# Editing an antibody Fv against a DsrE/DsrF-like protein

The target is a DsrE/DsrF-like family protein from Sulfobacillus thermosulfidooxidans, and the binder is an antibody Fv. The complexes are all models, and the binding outcomes are predicted from them rather than measured.

Target: MRSALIVLSRFTSEPYSVRGILHMAREMAKHGVNVEVLALSTGIEVFRKNGEYADLFGPLLRELQGLGIRLAACTNAMKTAELTKDDMFPADLYVIGGQEVIARSRYGYQILTF

Starting design: VH: EVQLVESGGGLVQPGKSLKLSCEASGFTFSRYWMHWVRQAPGRGLESVAYIRSKEEYKKYADAVKGRFTVSRDNAKNLLFLQMNILKSEDTAMYYCARGASSLDYWGQGTMVTVSS VL: DIQMTQSPSSLPASLGDRVTINCQASQDILSYVNWYQQKPGKAPKLLIYYADSLADGVPSRFSGSGSGRDSSFTISSLESEDIGSYYCQQSFTELFTFGPGTKLEIK

Here is the predicted structure of the unmutated complex.
Amino acid sequence: MRSALIVLSRFTSEPYSVRGILHMAREMAKHGVNVEVLALSTGIEVFRKNGEYADLFGPLLRELQGLGIRLAACTNAMKTAELTKDDMFPADLYVIGGQEVIARSRYGYQILTF
Amino acid sequence: EVQLVESGGGLVQPGKSLKLSCEASGFTFSRYWMHWVRQAPGRGLESVAYIRSKEEYKKYADAVKGRFTVSRDNAKNLLFLQMNILKSEDTAMYYCARGASSLDYWGQGTMVTVSS
Amino acid sequence: DIQMTQSPSSLPASLGDRVTINCQASQDILSYVNWYQQKPGKAPKLLIYYADSLADGVPSRFSGSGSGRDSSFTISSLESEDIGSYYCQQSFTELFTFGPGTKLEIK
């Protein structure tokens, strides 16, 4: 596997499952995989800056960026959740999620949906 | 400004009950996980209990399981610790603190002394 | 439960010294370690979170590092206001556990 798009498509009351997926992304990048993490749908809540989950995910998201992992936020998901960029952990990309999935698939990324 | 204020400590006899409160202000209490941490005189810090934003998600240290109950009232910004069947080893300063992955704000504590 | 240990338990040091406190977990906790300072008669204060991140308002002379089972906390140049006890704490599991503490004293 050379490149992977990890899609966070839902958010649940199980934040440690989400933490596990982000640690998988971390391990993939440490082994030379080109990784992007895309938050869409309710998965956009993983990138929310303040509140219940911020201190659980924020430091890990910063570490992932430091490893060269791109964080992408779906702009339609942000709109539905009534989130502005000021409400968010600073993502590297703000995209239409479906278009991003198509683009990465065409460049040979493996798409891993969660 | 974030503030956490504990109350309800005091001197109690072994086997009796006591209920601690923590009043939160300066943040959206209902979206934060909350913790009770205790410290016996001259000793280190020990987690007692935690509760997520929803009351049904809670955990207890083994030493207090079955005796202590953590709860919260999100409408009133209150965190509680009901302590039943108190033992001398429960003597400690009890702190409330907030956070899911780190405890970034603590109260000043309320002292519980369990003595005959 | 994850057990946390600290060394040393007591640390006499002179002003200006570089001070290092070590912490070890009973299992791999990745970078989920925090450090707290407690001055006599006061509540604990968060200094370092997620192994190496400085909490807001904490002076830059404080730093941390670690991954896996081992972590450390450093004061680059000891000041008199740094007297107190220091605790590591794992946040890998839902119920946190603390190390036994290190008492830092000026000699």

Numbering runs sequentially along each chain. Binder residues are marked heavy or light; all others belong to the target.

At the start, heavy CDR-H1 and CDR-H2 meet target loop residues S13 and E52 and helical P15 and Y16, while the CDR-H3 backbone hydrogen-bonds to D55. The light chain covers helical R19, H23, P59, L60 and E63. Each trial edits the parent, the best design so far.

## 1. Heavy A100P/S101T, light Y32F

Heavy A100 and S101 bond to D55 through their backbones, and light Y32 lies against R19 and H23, hydrogen-bonding to the latter. Under these edits, predicted affinity goes down sharply. The model finds no reliable pose. Proline lacks a backbone NH and phenylalanine a hydroxyl, so either could remove a bond.

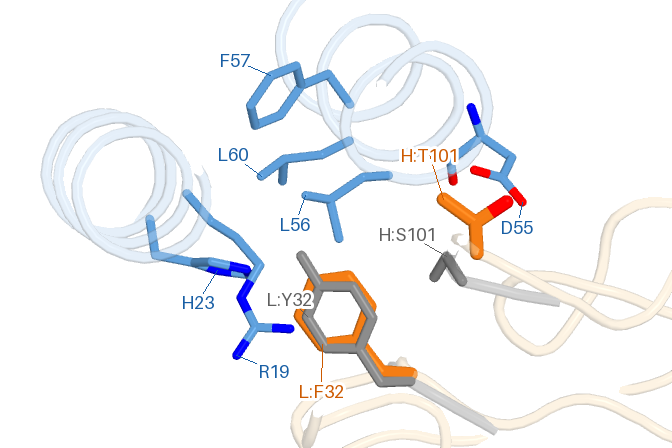
Light Y32F and heavy S101T, overlaid on the parent's pose near R19, H23 and D55, with old side chains gray, new ones orange and target residues blue. In every panel, a dashed line is a polar contact in that particular model; some don't hold up in repeat predictions, and the text doesn't count them.

## 2. Heavy R52F/S101I, light Y49L

Heavy R52 bonds to the S13 backbone, heavy S101 touches D55 and L56, and light Y49 rests on P59. When you put these edits into the binder, predicted affinity falls steeply. The docking becomes uncertain. Phenylalanine cannot replace arginine's hydrogen bond, and isoleucine may crowd D55.

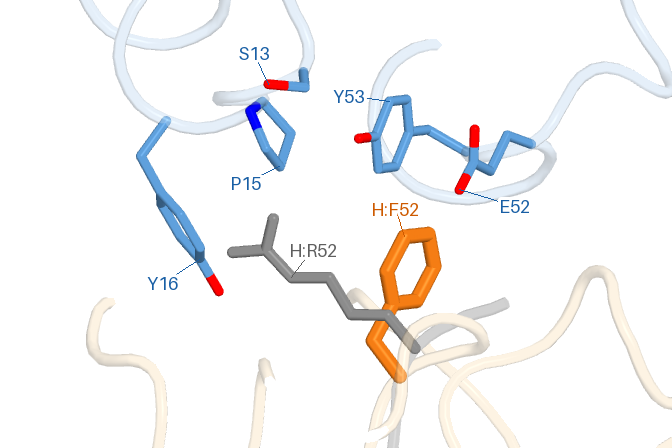
Heavy R52F beside S13, P15 and E52.

## 3. Light Y50E/F92M

Light Y50 covers P59 and L60 and bonds to E63; light F92 lies against R19. Where these edits are made, modelled affinity slips a long way. No trustworthy pose emerges, but a glutamate facing E63 plausibly brings repulsion.

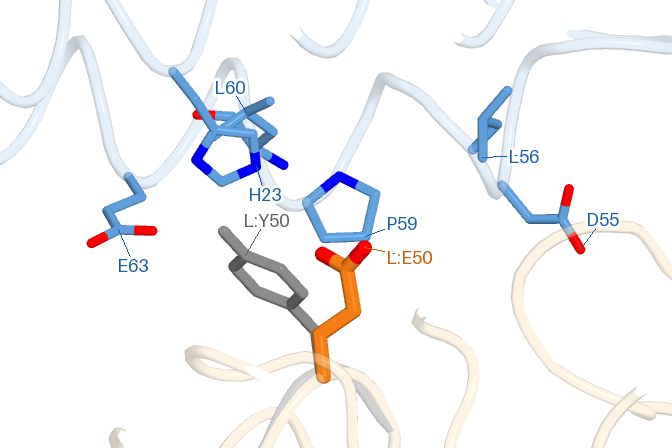
Light Y50E, overlaid on the parent's pose near P59, L60 and E63.

## 4. Heavy S101A, light F92Y

Heavy S101 contacts D55 and L56, and light F92 contacts R19, each using a backbone hydrogen bond. The predicted binding verdict: improved. The contacts are unchanged and do not explain the gain, though alanine may suit nonpolar L56. This variant becomes the parent.

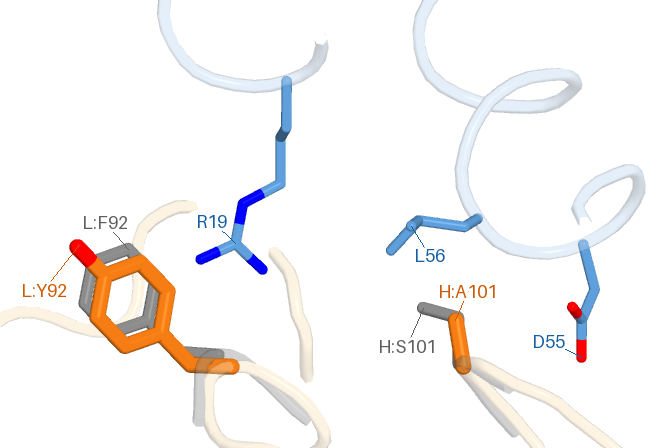
Heavy S101A and light F92Y with R19, D55 and L56.

## 5. Heavy A100F, light S31K

Heavy A100 offers only its backbone to D55, and light S31 has no lasting target contact. Under this pair, computed affinity drops heavily. The complex cannot be placed reliably, perhaps because the new ring finds no room in this parent.

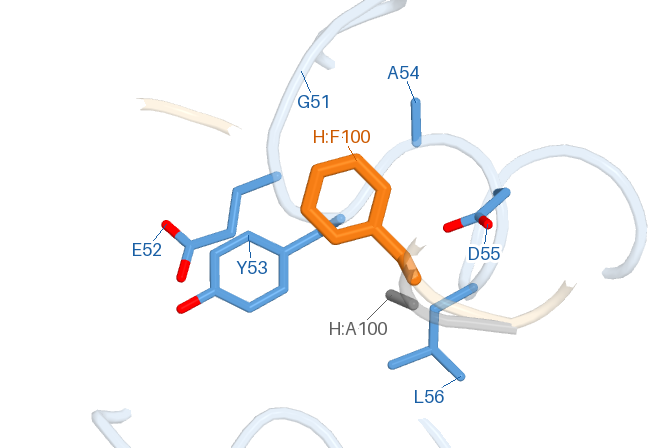
Heavy A100F, overlaid on the parent's pose near E52, Y53 and D55.

## 6. Heavy R31S/Y32S/A100F

Heavy R31 sits near the like-charged R48 and bonds backbone to backbone with E52. Heavy Y32 touches G51, and heavy A100 bonds to D55. With these edits in the binder, predicted affinity falls far. Again the pose is unresolved. The shared heavy A100F is a suspect, though it is not tested alone.

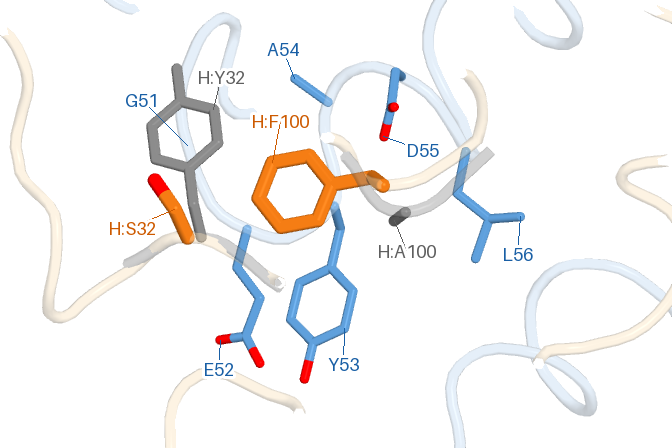
Heavy A100F/Y32S, overlaid on the parent's pose near G51, E52 and D55.

## 7. Heavy W33A/A100F

Heavy W33 lies against P15, Y16, E52 and Y53 and hydrogen-bonds to E52; heavy A100 bonds to D55. Where both edits are made, modelled affinity climbs.

Heavy A33 only grazes E52, while heavy F100 takes over P15, Y16 and Y53, reaches L56 and keeps the D55 bond. The two rings probably compete for one hydrophobic patch, which would explain trials 5 and 6, where the tryptophan remains. Both edits are carried forward.

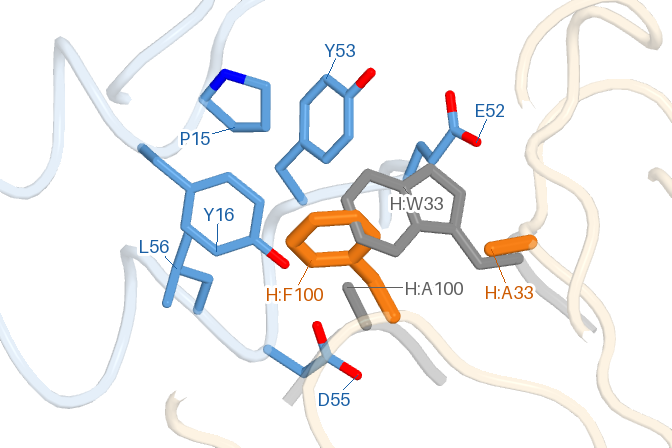
Heavy W33A/A100F with P15, Y16, Y53 and L56.

## 8. Heavy R52V/S53Y, light Y92F

Heavy R52 contacts S13 and P15, heavy S53 hydrogen-bonds to E52, and light Y92 lies on R19. The computed binding verdict: much worsened. Heavy V52 and Y53 both rest against E52, but the side-chain bonds to S13 and E52 are gone, a likely cost. Light F92 still holds R19, although other light contacts with H23, L56 and L60 disappear.

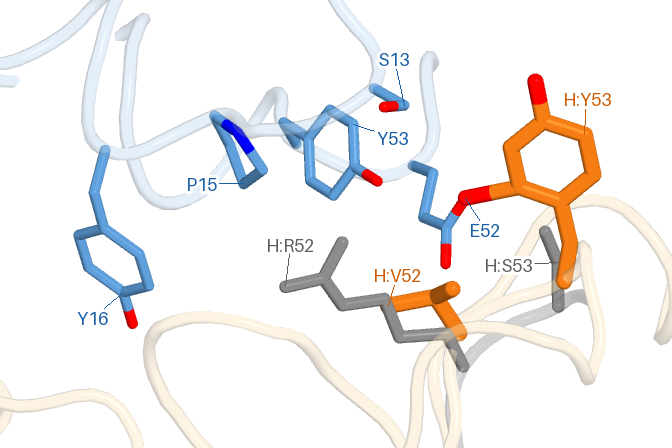
Heavy R52V/S53Y near S13, P15 and E52.

## 9. Light L30K/Y92Q

Light L30 touches H23, and light Y92 both lies against R19 and bonds to it through the backbone. Under these edits, predicted affinity holds roughly steady. Light K30 still touches H23, and light Q92 keeps only the backbone bond, suggesting that a ring is not essential there. The parent stays.

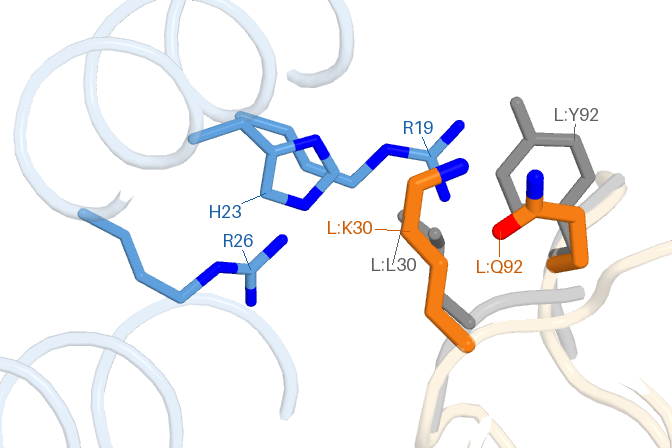
Light L30K/Y92Q near R19, H23 and R26.

## 10. Heavy F100S, light Y50A

Heavy F100 fills the patch around Y16, while light Y50 covers P59 and L60 and bonds to E63. When you put both edits in, expected affinity falls sharply. Heavy S100 gains a bond to the E52 backbone but leaves P15, Y16 and L56. Light A50 keeps only P59, and light Y32 loses H23. The new polar contact apparently cannot repay so much lost surface.

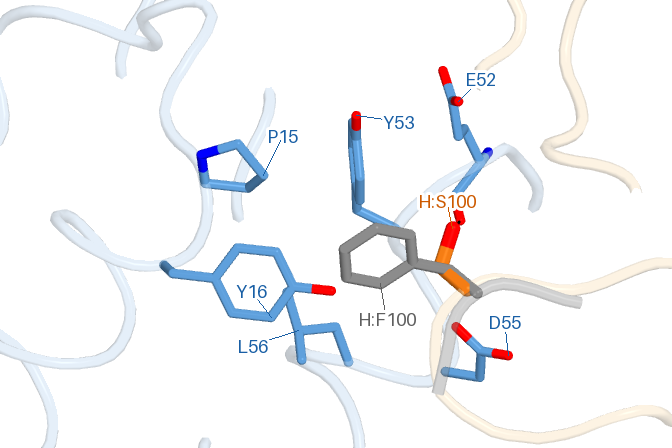
Heavy F100S with P15, Y16, E52 and Y53.

## 11. Heavy R31S/S102R, light S31K

Heavy R31 is still near R48, heavy S102 bonds to D55 through its backbone, and light S31 has no regular partner. Where these edits are made, predicted affinity climbs.

Heavy R102 lies along D55 and bonds to its backbone. Heavy S31 brushes E52, light K31 brushes E63, and heavy R52 gains a bond to Y53. Removing a positive charge near R48 while adding others near acidic residues probably improves the charge match, though the credit cannot be divided. This is the new parent.

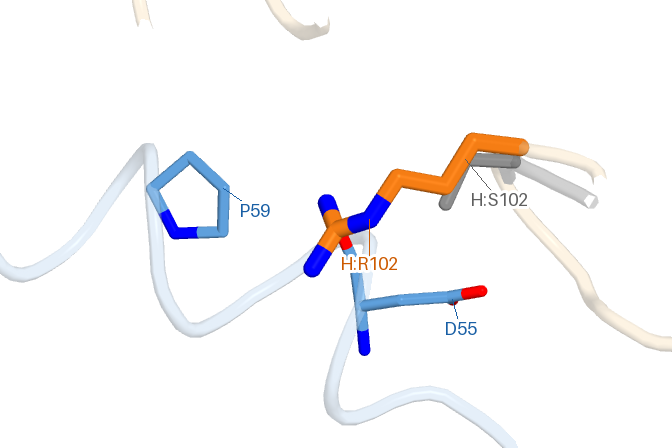
Heavy S102R beside D55 and P59.

## 12. Heavy A33N, light Y32R/Y92W

Heavy A33 bonds to E52 through its backbone, light Y32 spans R19, H23 and L56, and light Y92 lies on R19. The predicted binding verdict: greatly worsened. No dependable pose is found. Arginine beside R19 may be repelled, and the other, larger side chains may not fit.

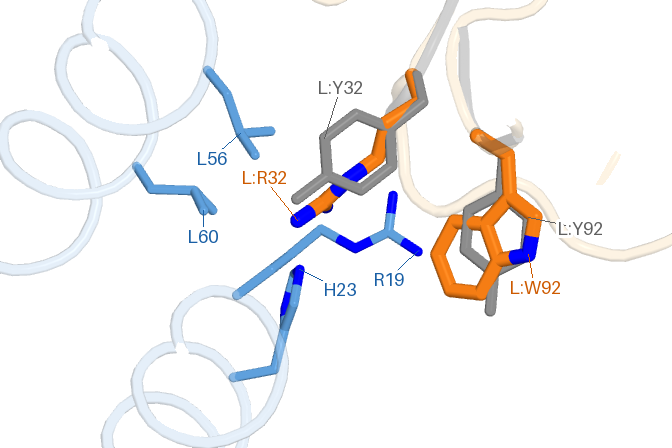
Light Y32R/Y92W, overlaid on the parent's pose near R19 and H23.

## 13. Heavy S53R/F100A, light Y32F

Heavy S53 bonds to E52, heavy F100 occupies the hydrophobic patch, and light Y32 bonds to H23. Under these edits, modelled affinity goes far down. Heavy R53 touches E52 without replacing the side-chain bond, heavy A100 gives up P15, Y16 and Y53, and light F32 retains only R19. With heavy W33 already gone, the vacated patch is a likely cause.

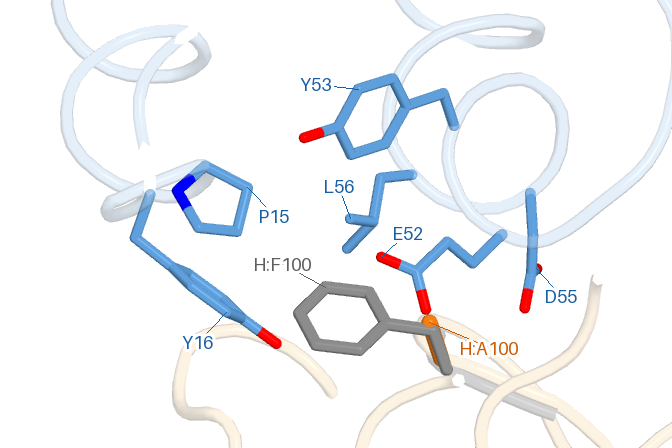
Heavy F100A with P15, Y16, Y53 and L56.

## 14. Heavy Y32N/Y57N

Heavy Y32 now only skims E52, and heavy Y57 hydrogen-bonds to S13. When you put these edits in, predicted affinity more or less holds. Heavy N32 also skims E52, while heavy N57 loses S13, so that bond seems dispensable. The parent is kept.

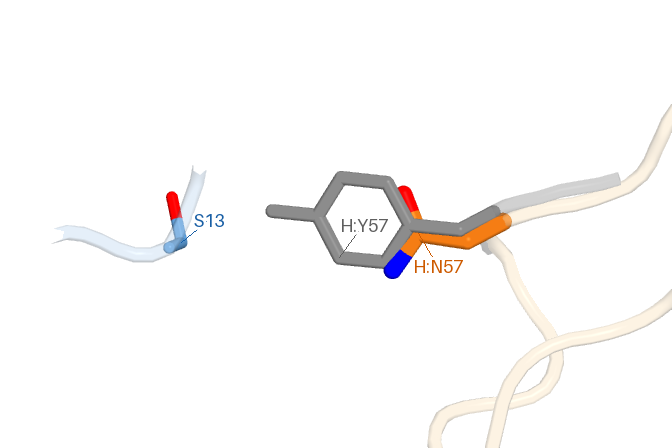
Heavy Y57N near S13.

## 15. Heavy S53Y, light Y92F

Heavy S53 bonds to E52 through both backbone and side chain, and light Y92 rests on R19. Where this pair is introduced, computed affinity slips badly, as in trial 8, which shares both edits. Light F92 keeps its contacts, but heavy Y53 trades the side-chain bond for packing, and heavy R52 loses its bond to target Y53. That points toward the serine, although the pair also undoes part of trial 4.

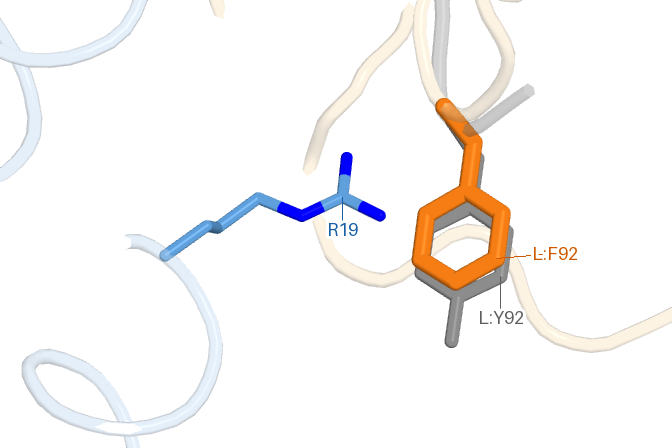
Light Y92F beside R19.

## 16. Heavy Y57T, light K31H/E94I

Heavy Y57 bonds to S13, light K31 grazes E63, and light E94 lies against Y16. The modelled binding verdict: far worse. The pose is too uncertain to read. Since trial 14 tolerates losing the S13 bond, the light edits, each removing a charge, are likelier causes.

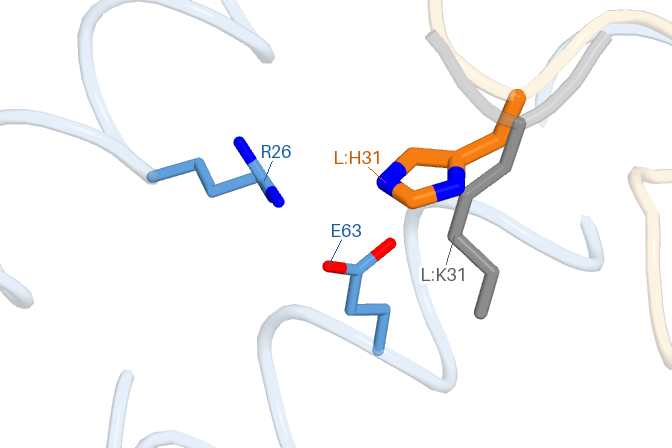
Light K31H near R26 and E63.

## 17. Heavy R52M/G99S

Heavy R52 touches P15 and bonds to Y53 and the S13 backbone; heavy G99 scarcely meets D55. Under these edits, predicted affinity goes down steeply. Heavy M52 rests on E52 and Y53 without either bond, heavy Y57 loses S13, and heavy S99 adds no real contact. Losing arginine's hydrogen-bond donors is the likely problem, consistent with trials 2 and 8.

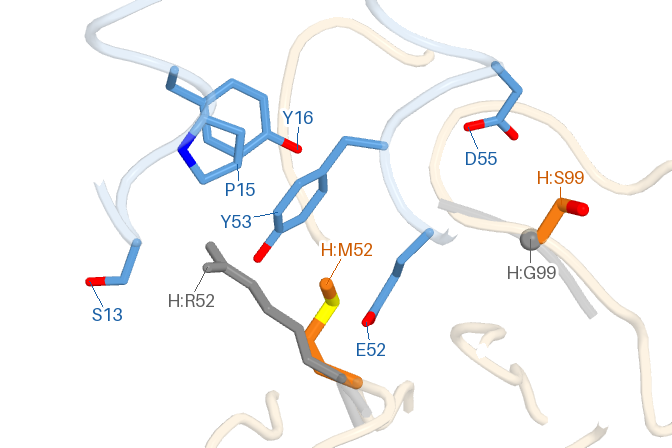
Heavy R52M/G99S near S13, E52, Y53 and D55.

## What this target wants

The best design comes from trial 11 and carries heavy R31S/W33A/A100F/S101A/S102R and light S31K/F92Y. It is predicted to bind far better than the start, with a confidently modelled interface.

Final design: VH: EVQLVESGGGLVQPGKSLKLSCEASGFTFSSYAMHWVRQAPGRGLESVAYIRSKEEYKKYADAVKGRFTVSRDNAKNLLFLQMNILKSEDTAMYYCARGFARLDYWGQGTMVTVSS VL: DIQMTQSPSSLPASLGDRVTINCQASQDILKYVNWYQQKPGKAPKLLIYYADSLADGVPSRFSGSGSGRDSSFTISSLESEDIGSYYCQQSYTELFTFGPGTKLEIK

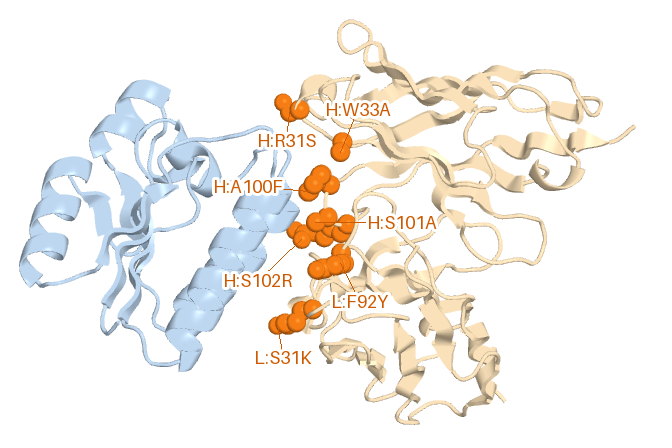
The final complex, with the target pale blue, the binder pale orange and the changed side chains as orange spheres.

The predictions favor a single aromatic ring on the patch formed by P15, Y16, Y53 and L56: heavy F100, with a small heavy A33 making room. They favor a CDR-H3 backbone that bonds to D55, with a small side chain at heavy 101. Heavy R52 supplies hydrogen bonds to S13 and Y53, and compact heavy S53 to E52. Light Y32 and Y50 combine ring packing with bonds to H23 and E63, while light Y92 holds R19. Positive side chains near D55 and E63, and a neutral one near R48, appear to suit the surface.

Heavy 32 and 57 and light 30 tolerate the polar replacements tried. The predictions disfavor crowding or emptying the hydrophobic patch, nonpolar residues at heavy 52, bulk at heavy 53, replacing light Y32 or Y50, and like charges facing R19 or E63. Because every trial combines edits, these single-position preferences remain inferences.